# Designing a minibinder against LptC

The target is the LPS export ABC transporter periplasmic protein LptC, from Bacteroidota.

Target sequence: MKIKIILTMLSFAVLIACNTKDNRSFVPGIYINNTSGNYSIADDTLNIQASVGNRFTIERKTGFNLIRNGKKEKREHETESWNAILDEKIGVLTETKRGKSLIFYPDSNMLMIGKRVYKKLN

Starting binder: NEEIEELLEEIQFMIDEAEDLLEEAKSSSSADSKKKAKRLKFILELLKSMRKELRKNPSEEVVEAAEEVLDDAELFVQ

Modelled complex:
Amino acid sequence: MKIKIILTMLSFAVLIACNTKDNRSFVPGIYINNTSGNYSIADDTLNIQASVGNRFTIERKTGFNLIRNGKKEKREHETESWNAILDEKIGVLTETKRGKSLIFYPDSNMLMIGKRVYKKLN
Amino acid sequence: NEEIEELLEEIQFMIDEAEDLLEEAKSSSSADSKKKAKRLKFILELLKSMRKELRKNPSEEVVEAAEEVLDDAELFVQ
Repeated sequence: MKIKIILTMLSFAVLIACNTKDNRSFVPGIYINNTSGNYSIADDTLNIQASVGNRFTIERKTGFNLIRNGKKEKREHETESWNAILDEKIGVLTETKRGKSLIFYPDSNMLMIGKRVYKKLN
Repeated sequence: NEEIEELLEEIQFMIDEAEDLLEEAKSSSSADSKKKAKRLKFILELLKSMRKELRKNPSEEVVEAAEEVLDDAELFVQ
């Protein structure tokens, strides 16, 4: 096993974050996640809009079916509104109520919350 | 073993978050809050069941099931 190659790759990965340029202009937009799991089927939409300074608003609309005992239950809908603050340098939007981080990947046209990938529309 | 302890910590964190959200939902009498509370109770049941299974029998199959429960639950605890 070539430990020198592994250490070099790890060091290079750390430096990639410093080269992200214009995160602020990418952030506004509509982002969609569609997932099917053993316990739910969900369509989750984030509408992100700029406010004053580095502040943003996020309207979350989730349509989902719970799966209980192998049976898909009735479709439900939920809307939430979040306020968030952008760190432009690292491309992270931090939601102010619960501290959730939205991490933006402009080169891949997406954002992530935890392990969930949201693809940007248009 | 280290993987199991990390997974149990993740489950516990999500249980705590879901319980906070459940208490918030119970503080309102609206129909939407009642639906949310019922949904959070279901999510909590799944999380607590997986915590129990992981503590008793941390097989590869149980670990995978716990990770799937965490992935589904995250949607509702965000």

All structures and binding outcomes here are computed predictions, not measurements.

## Step 1: K38E and L75V

Binder Lys38, in helix 2, has no stable target contact. Leu75, in helix 3, rests against target Ala42, Asp44, Thr62 and Arg116, its backbone hydrogen-bonding to Arg60. The binder bearing both mutations is predicted to bind better and becomes the baseline. Val75 keeps those partners except Thr62, and Glu38 only grazes target Arg68. Compact valine may suit these strands, but neither mutation can be credited separately.

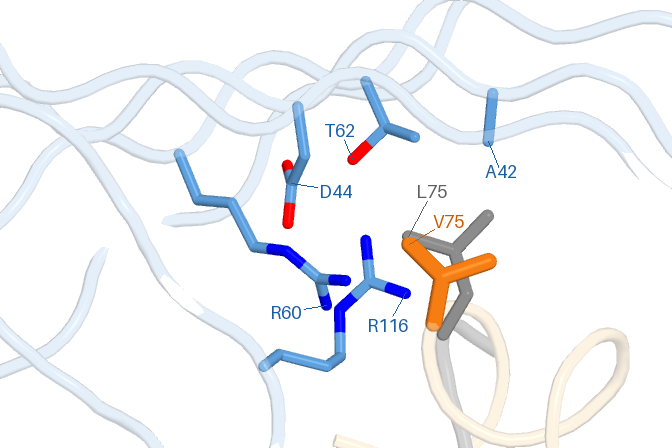
L75V near target Ala42, Asp44, Arg60, Thr62 and Arg116, with the old side chain gray, the new one orange and target residues blue. Here and below, any dashes link polar atoms that lie close in one sampled model; the text follows the consensus of the predictions, so the two can differ.

## Step 2: L21I

Leu21, in binder helix 1, leans on target Arg98. L21I is probably neutral in the model, so the baseline stands. Isoleucine makes the same contact, suggesting that either hydrocarbon shape suits the arginine.

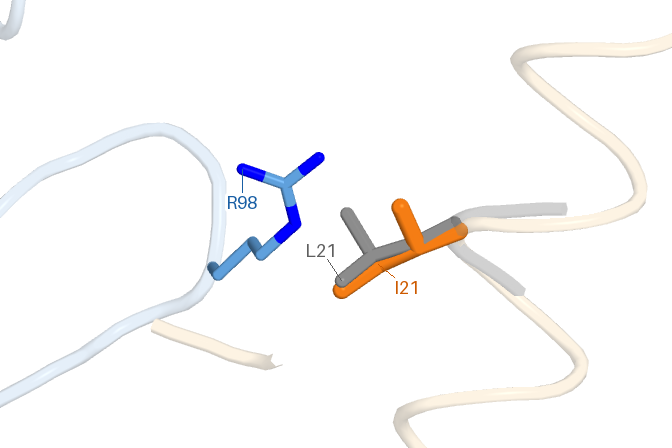
L21I beside target Arg98.

## Step 3: F42Q and E68L

Binder Phe42, in helix 2, lies against target Leu66 and Arg68, while Glu68, in helix 3, hydrogen-bonds to target Asn38. The prediction is a large setback, and the pair is dropped. No reliable pose emerges, so we can only guess whether the missing ring or the missing hydrogen bond matters more.

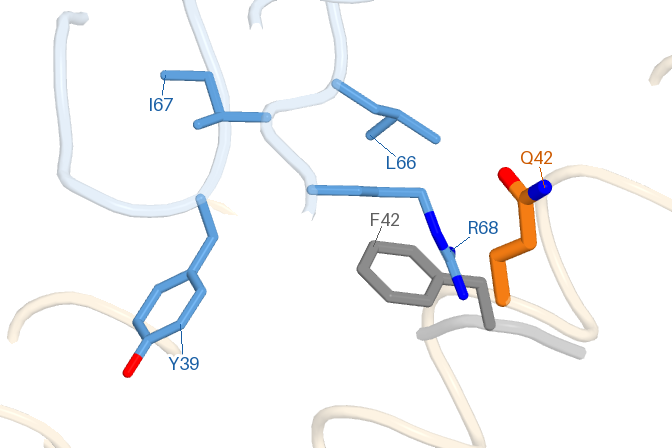
F42Q with target Tyr39, Leu66, Ile67 and Arg68.

## Step 4: R39N

Binder Arg39, in helix 2, covers target Phe64 and Leu66 and forms salt bridges with Glu76 and Glu78. With R39N, the binder is predicted to hold the target better, giving a new baseline. Asn39 keeps Leu66 and hydrogen-bonds to Glu76, which binder Lys35 now engages through a salt bridge. Perhaps the shorter side chain makes room for that lysine.

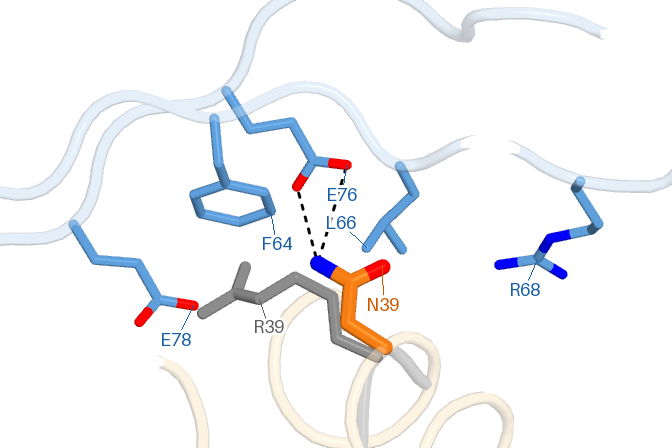
R39N among target Phe64, Leu66, Arg68, Glu76 and Glu78.

## Step 5: F42Y and D72H

Binder Phe42 contacts target Leu66 and Arg68. Asp72, in helix 3, sits against the target loop at Gly37 and Tyr39, hydrogen-bonding to the Asn38 and Tyr39 backbone. The model calls this probably a worse binder, and the baseline stays. Tyr42 trades Leu66 for a hydrogen bond to the Ile67 backbone. His72 spreads along the loop and bonds to Ser40, but loses the aspartate's backbone bonds. Either exchange could be costly.

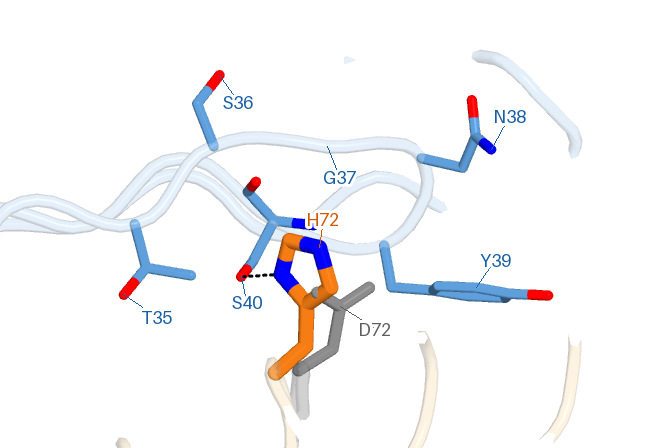
D72H along target Thr35 to Ser40.

## Step 6: K36N

Binder Lys36, in helix 2, rests on target Glu78. K36N is a large predicted setback and is discarded. Asparagine hardly reaches the glutamate, so length, positive charge or both seem important opposite this acidic strand.

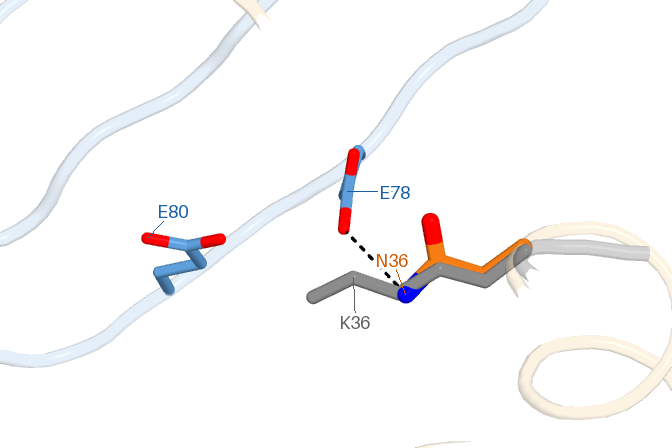
K36N opposite target Glu78 and Glu80.

## Step 7: N39D and F76Y

Binder Asn39 touches target Leu66 and hydrogen-bonds to Glu76. Binder Phe76, in helix 3, sits on target Ser40, Phe64 and Leu66. The double mutant is predicted to bind far worse than the baseline and is set aside. Asp39 pairs with target Arg68 but brings negative charge close to Glu73 and Glu76. Tyr76 leaves Ser40 and Phe64, bonding to the target's Tyr39 and Ile67 backbone. Repulsion and a displaced ring are both plausible causes.

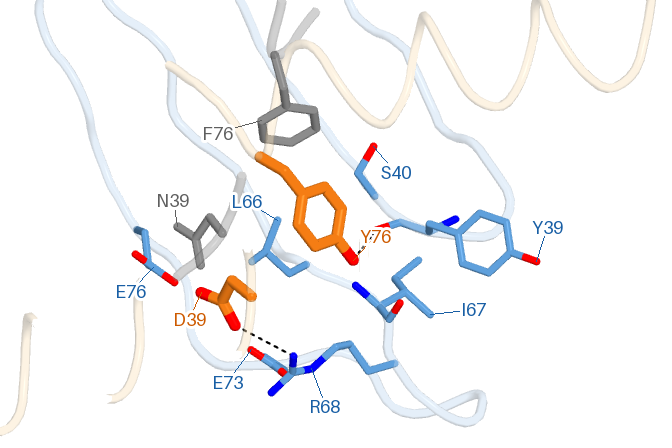
N39D and F76Y near target Tyr39, Ser40, Leu66, Arg68, Glu73 and Glu76.

## Step 8: E17R, K35Q and F76Q

Binder Glu17, in helix 1, forms a salt bridge with target Arg98, as Lys35, in helix 2, does with target Glu76. Binder Phe76 covers target Ser40, Phe64 and Leu66. Together the mutations probably make a much worse binder, by prediction, and none is kept. Arg17 faces like charges at Arg98 and Lys100, Gln35 cannot form the salt bridge, and Gln76 puts a polar amide on hydrophobic residues. Any of these may contribute.

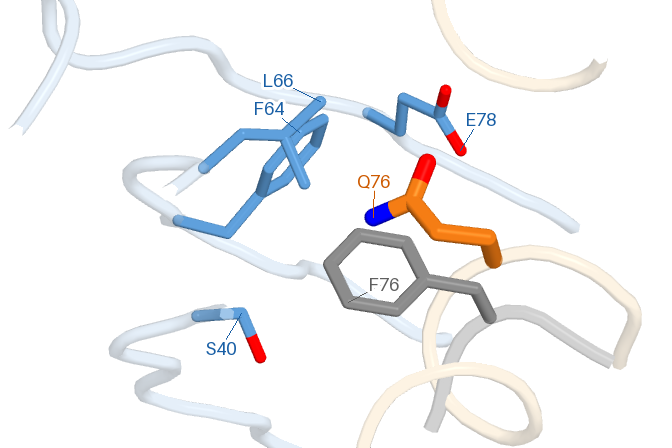
F76Q with target Ser40, Phe64, Leu66 and Glu78.

## Step 9: E17D

Binder Glu17 pairs with target Arg98. The computed verdict on E17D is neutral, leaving the baseline unchanged. Aspartate pairs with both Arg98 and Lys100, yet the added salt bridge brings no evident benefit.

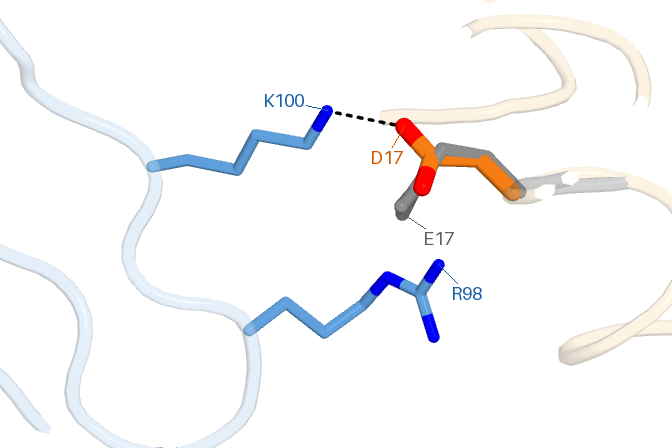
E17D near target Arg98 and Lys100.

## Step 10: L21R and F42S

Binder Leu21 lies on target Arg98, and Phe42 on Leu66 and Arg68. The binder carrying both mutations is expected to bind far worse, so neither goes forward. Arg21 reaches target Glu80, but sits near the positive Arg60 and Arg98. Ser42 hydrogen-bonds to Arg68 and gives up the ring's packing. The new polar contacts apparently cannot offset the repulsion, the lost packing or both.

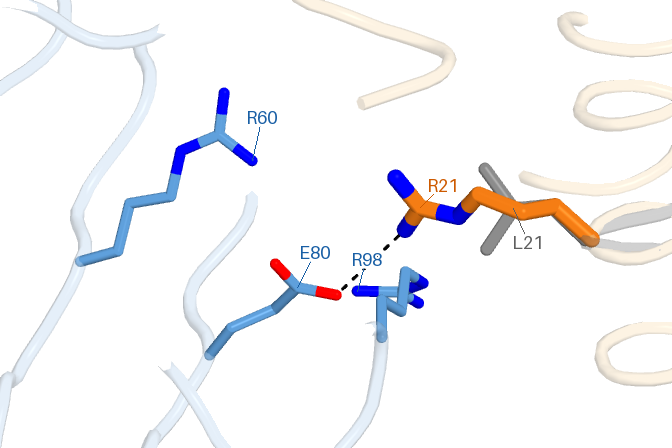
L21R among target Arg60, Glu80 and Arg98.

## Step 11: L46Y and V75I

Leu46, in binder helix 2, touches target Tyr39, while Val75 contacts Ala42, Asp44 and Arg116. This pair is probably neutral in the model, and the baseline holds. Tyr46 still meets Tyr39. Ile75 loses Ala42 but keeps the rest, including the backbone bond to Arg60. Both sites seem to tolerate somewhat more bulk.

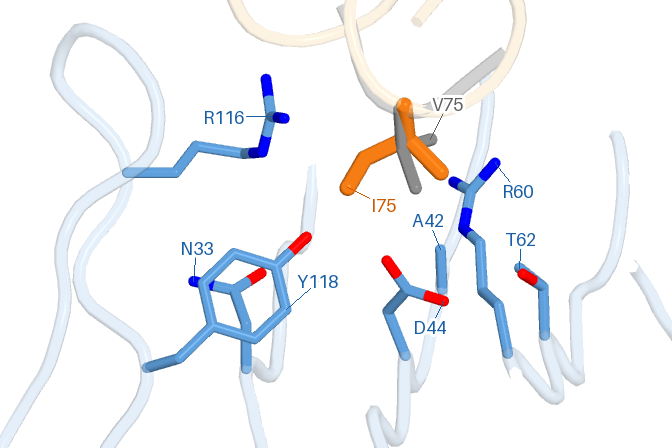
V75I near target Ala42, Asp44, Arg60 and Arg116.

## Step 12: F42W, D72A and V77T

Binder Phe42 rests on target Leu66 and Arg68, and Asp72 bonds to the backbone of target Asn38 and Tyr39. Val77, in the binder's tail, has no lasting contact. The trio is a large predicted setback and is not kept. Trp42 adds target Tyr39 and Ile67, and the Thr77 backbone bonds to Lys100. Ala72, however, loses the loop hydrogen bonds, and neighboring Val75 loses packing. I suspect D72A, though it is not isolated.

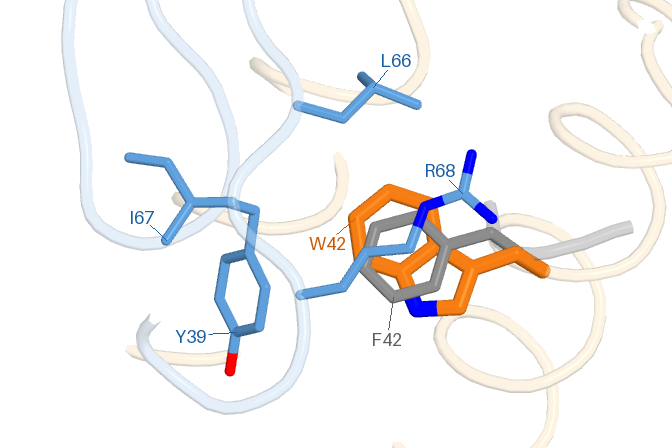
F42W against target Tyr39, Leu66, Ile67 and Arg68.

## Step 13: E17N

Binder Glu17 still pairs with target Arg98. With E17N, the binder is predicted to bind about as well as the baseline, which remains in place. Asn17 makes no persistent contact, so the salt bridge looks dispensable.

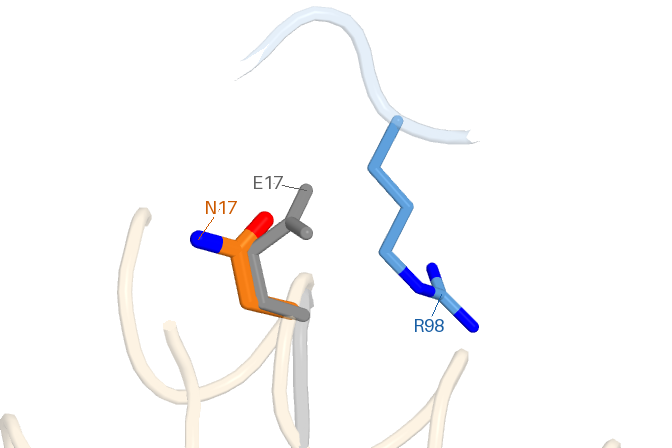
E17N near target Arg98.

## Step 14: K36R

Binder Lys36 leans on target Glu78. The model marks K36R as probably neutral, and lysine stays. Arginine forms salt bridges with Glu78 and Glu80 without a clear gain. Taken with K36N, this suggests that either long, basic residue will serve.

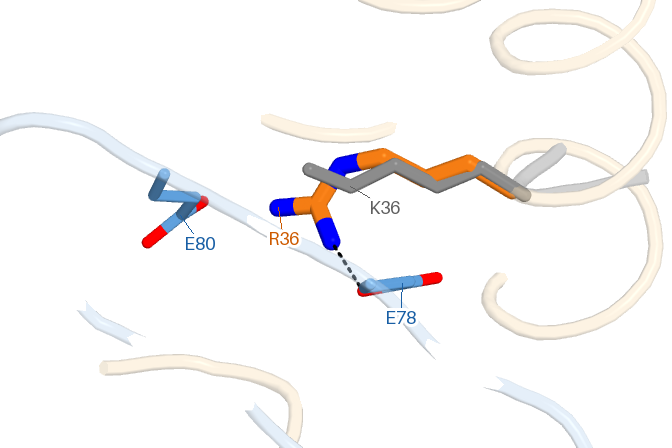
K36R with target Glu78 and Glu80.

## Step 15: E17D, K36P and F76M

Binder Glu17 pairs with target Arg98, Lys36 touches Glu78, and Phe76 covers Ser40, Phe64 and Leu66. The prediction is a large setback, and the baseline is retained. The model finds no dependable pose. E17D was neutral alone, so suspicion falls on proline, which removes a charge and may disrupt helix 2, and on the loss of the Phe76 ring.

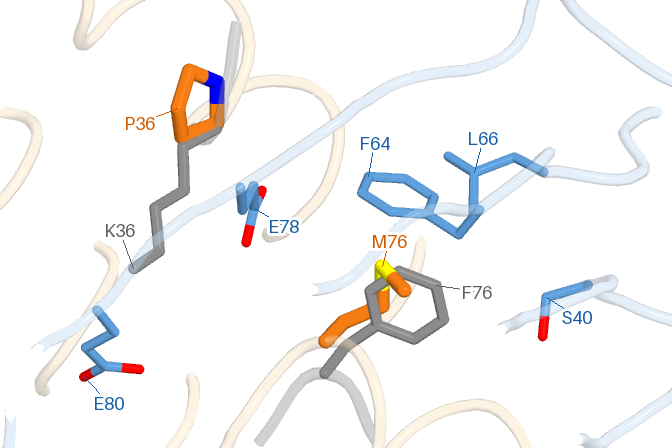
F76M and K36P with target Ser40, Phe64, Leu66, Glu78 and Glu80.

## Step 16: L21I, F42W and E74S

Binder Leu21 contacts target Arg98, Phe42 contacts Leu66 and Arg68, and Glu74, in helix 3, lies against Arg116. This binder is predicted to bind better and becomes the baseline. Ile21 keeps Arg98, Trp42 extends onto target Tyr39 and Ile67, and Ser74 adds a hydrogen bond to Arg116. Since L21I was neutral alone, the broader ring or the serine probably helps. Tryptophan's presence here also argues that it was not the main problem in step 12.

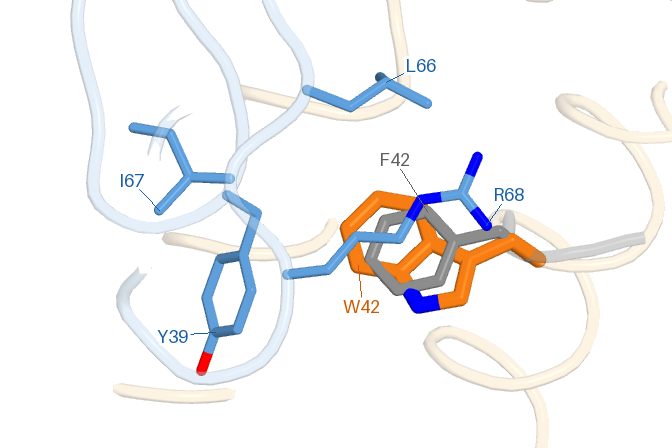
F42W beside target Tyr39, Leu66, Ile67 and Arg68.

## The final design

The best design carries L21I, K38E, R39N, F42W, E74S and L75V. It is predicted to bind far better than the start, with a confidently modelled interface.

Final binder: NEEIEELLEEIQFMIDEAEDILEEAKSSSSADSKKKAENLKWILELLKSMRKELRKNPSEEVVEAAEEVLDDASVFVQ

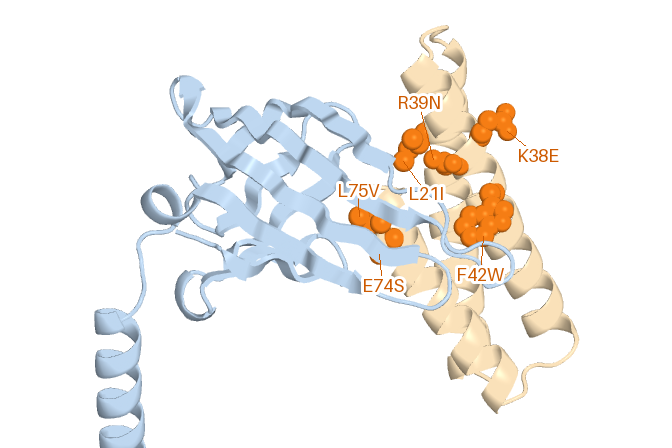
The final complex, with the target pale blue, the binder pale orange and side chains that differ from the start as orange spheres.

## What this target wants

The predictions favor hydrophobic rings around target Leu66: tryptophan or phenylalanine at binder position 42, and phenylalanine at 76. They also favor Asp72 bonding to the backbone of target Asn38 and Tyr39. Every variant with other residues at these positions fares worse, though always alongside other mutations.

Opposite the target's acidic strand, single mutations give firmer evidence: binder position 36 prefers lysine or arginine, and 39 prefers asparagine to arginine, with Lys35 pairing with target Glu76. Elsewhere, the predictions support valine or isoleucine at 75, Ser74 beside target Arg116, and leucine or isoleucine at 21. Position 17 accepts an acid or asparagine.

The modelled results argue against a short side chain or proline at 36, and more tentatively against an acid at 39 or arginine at 17 or 21, where like charges meet. Extra salt bridges alone bring no predicted reward.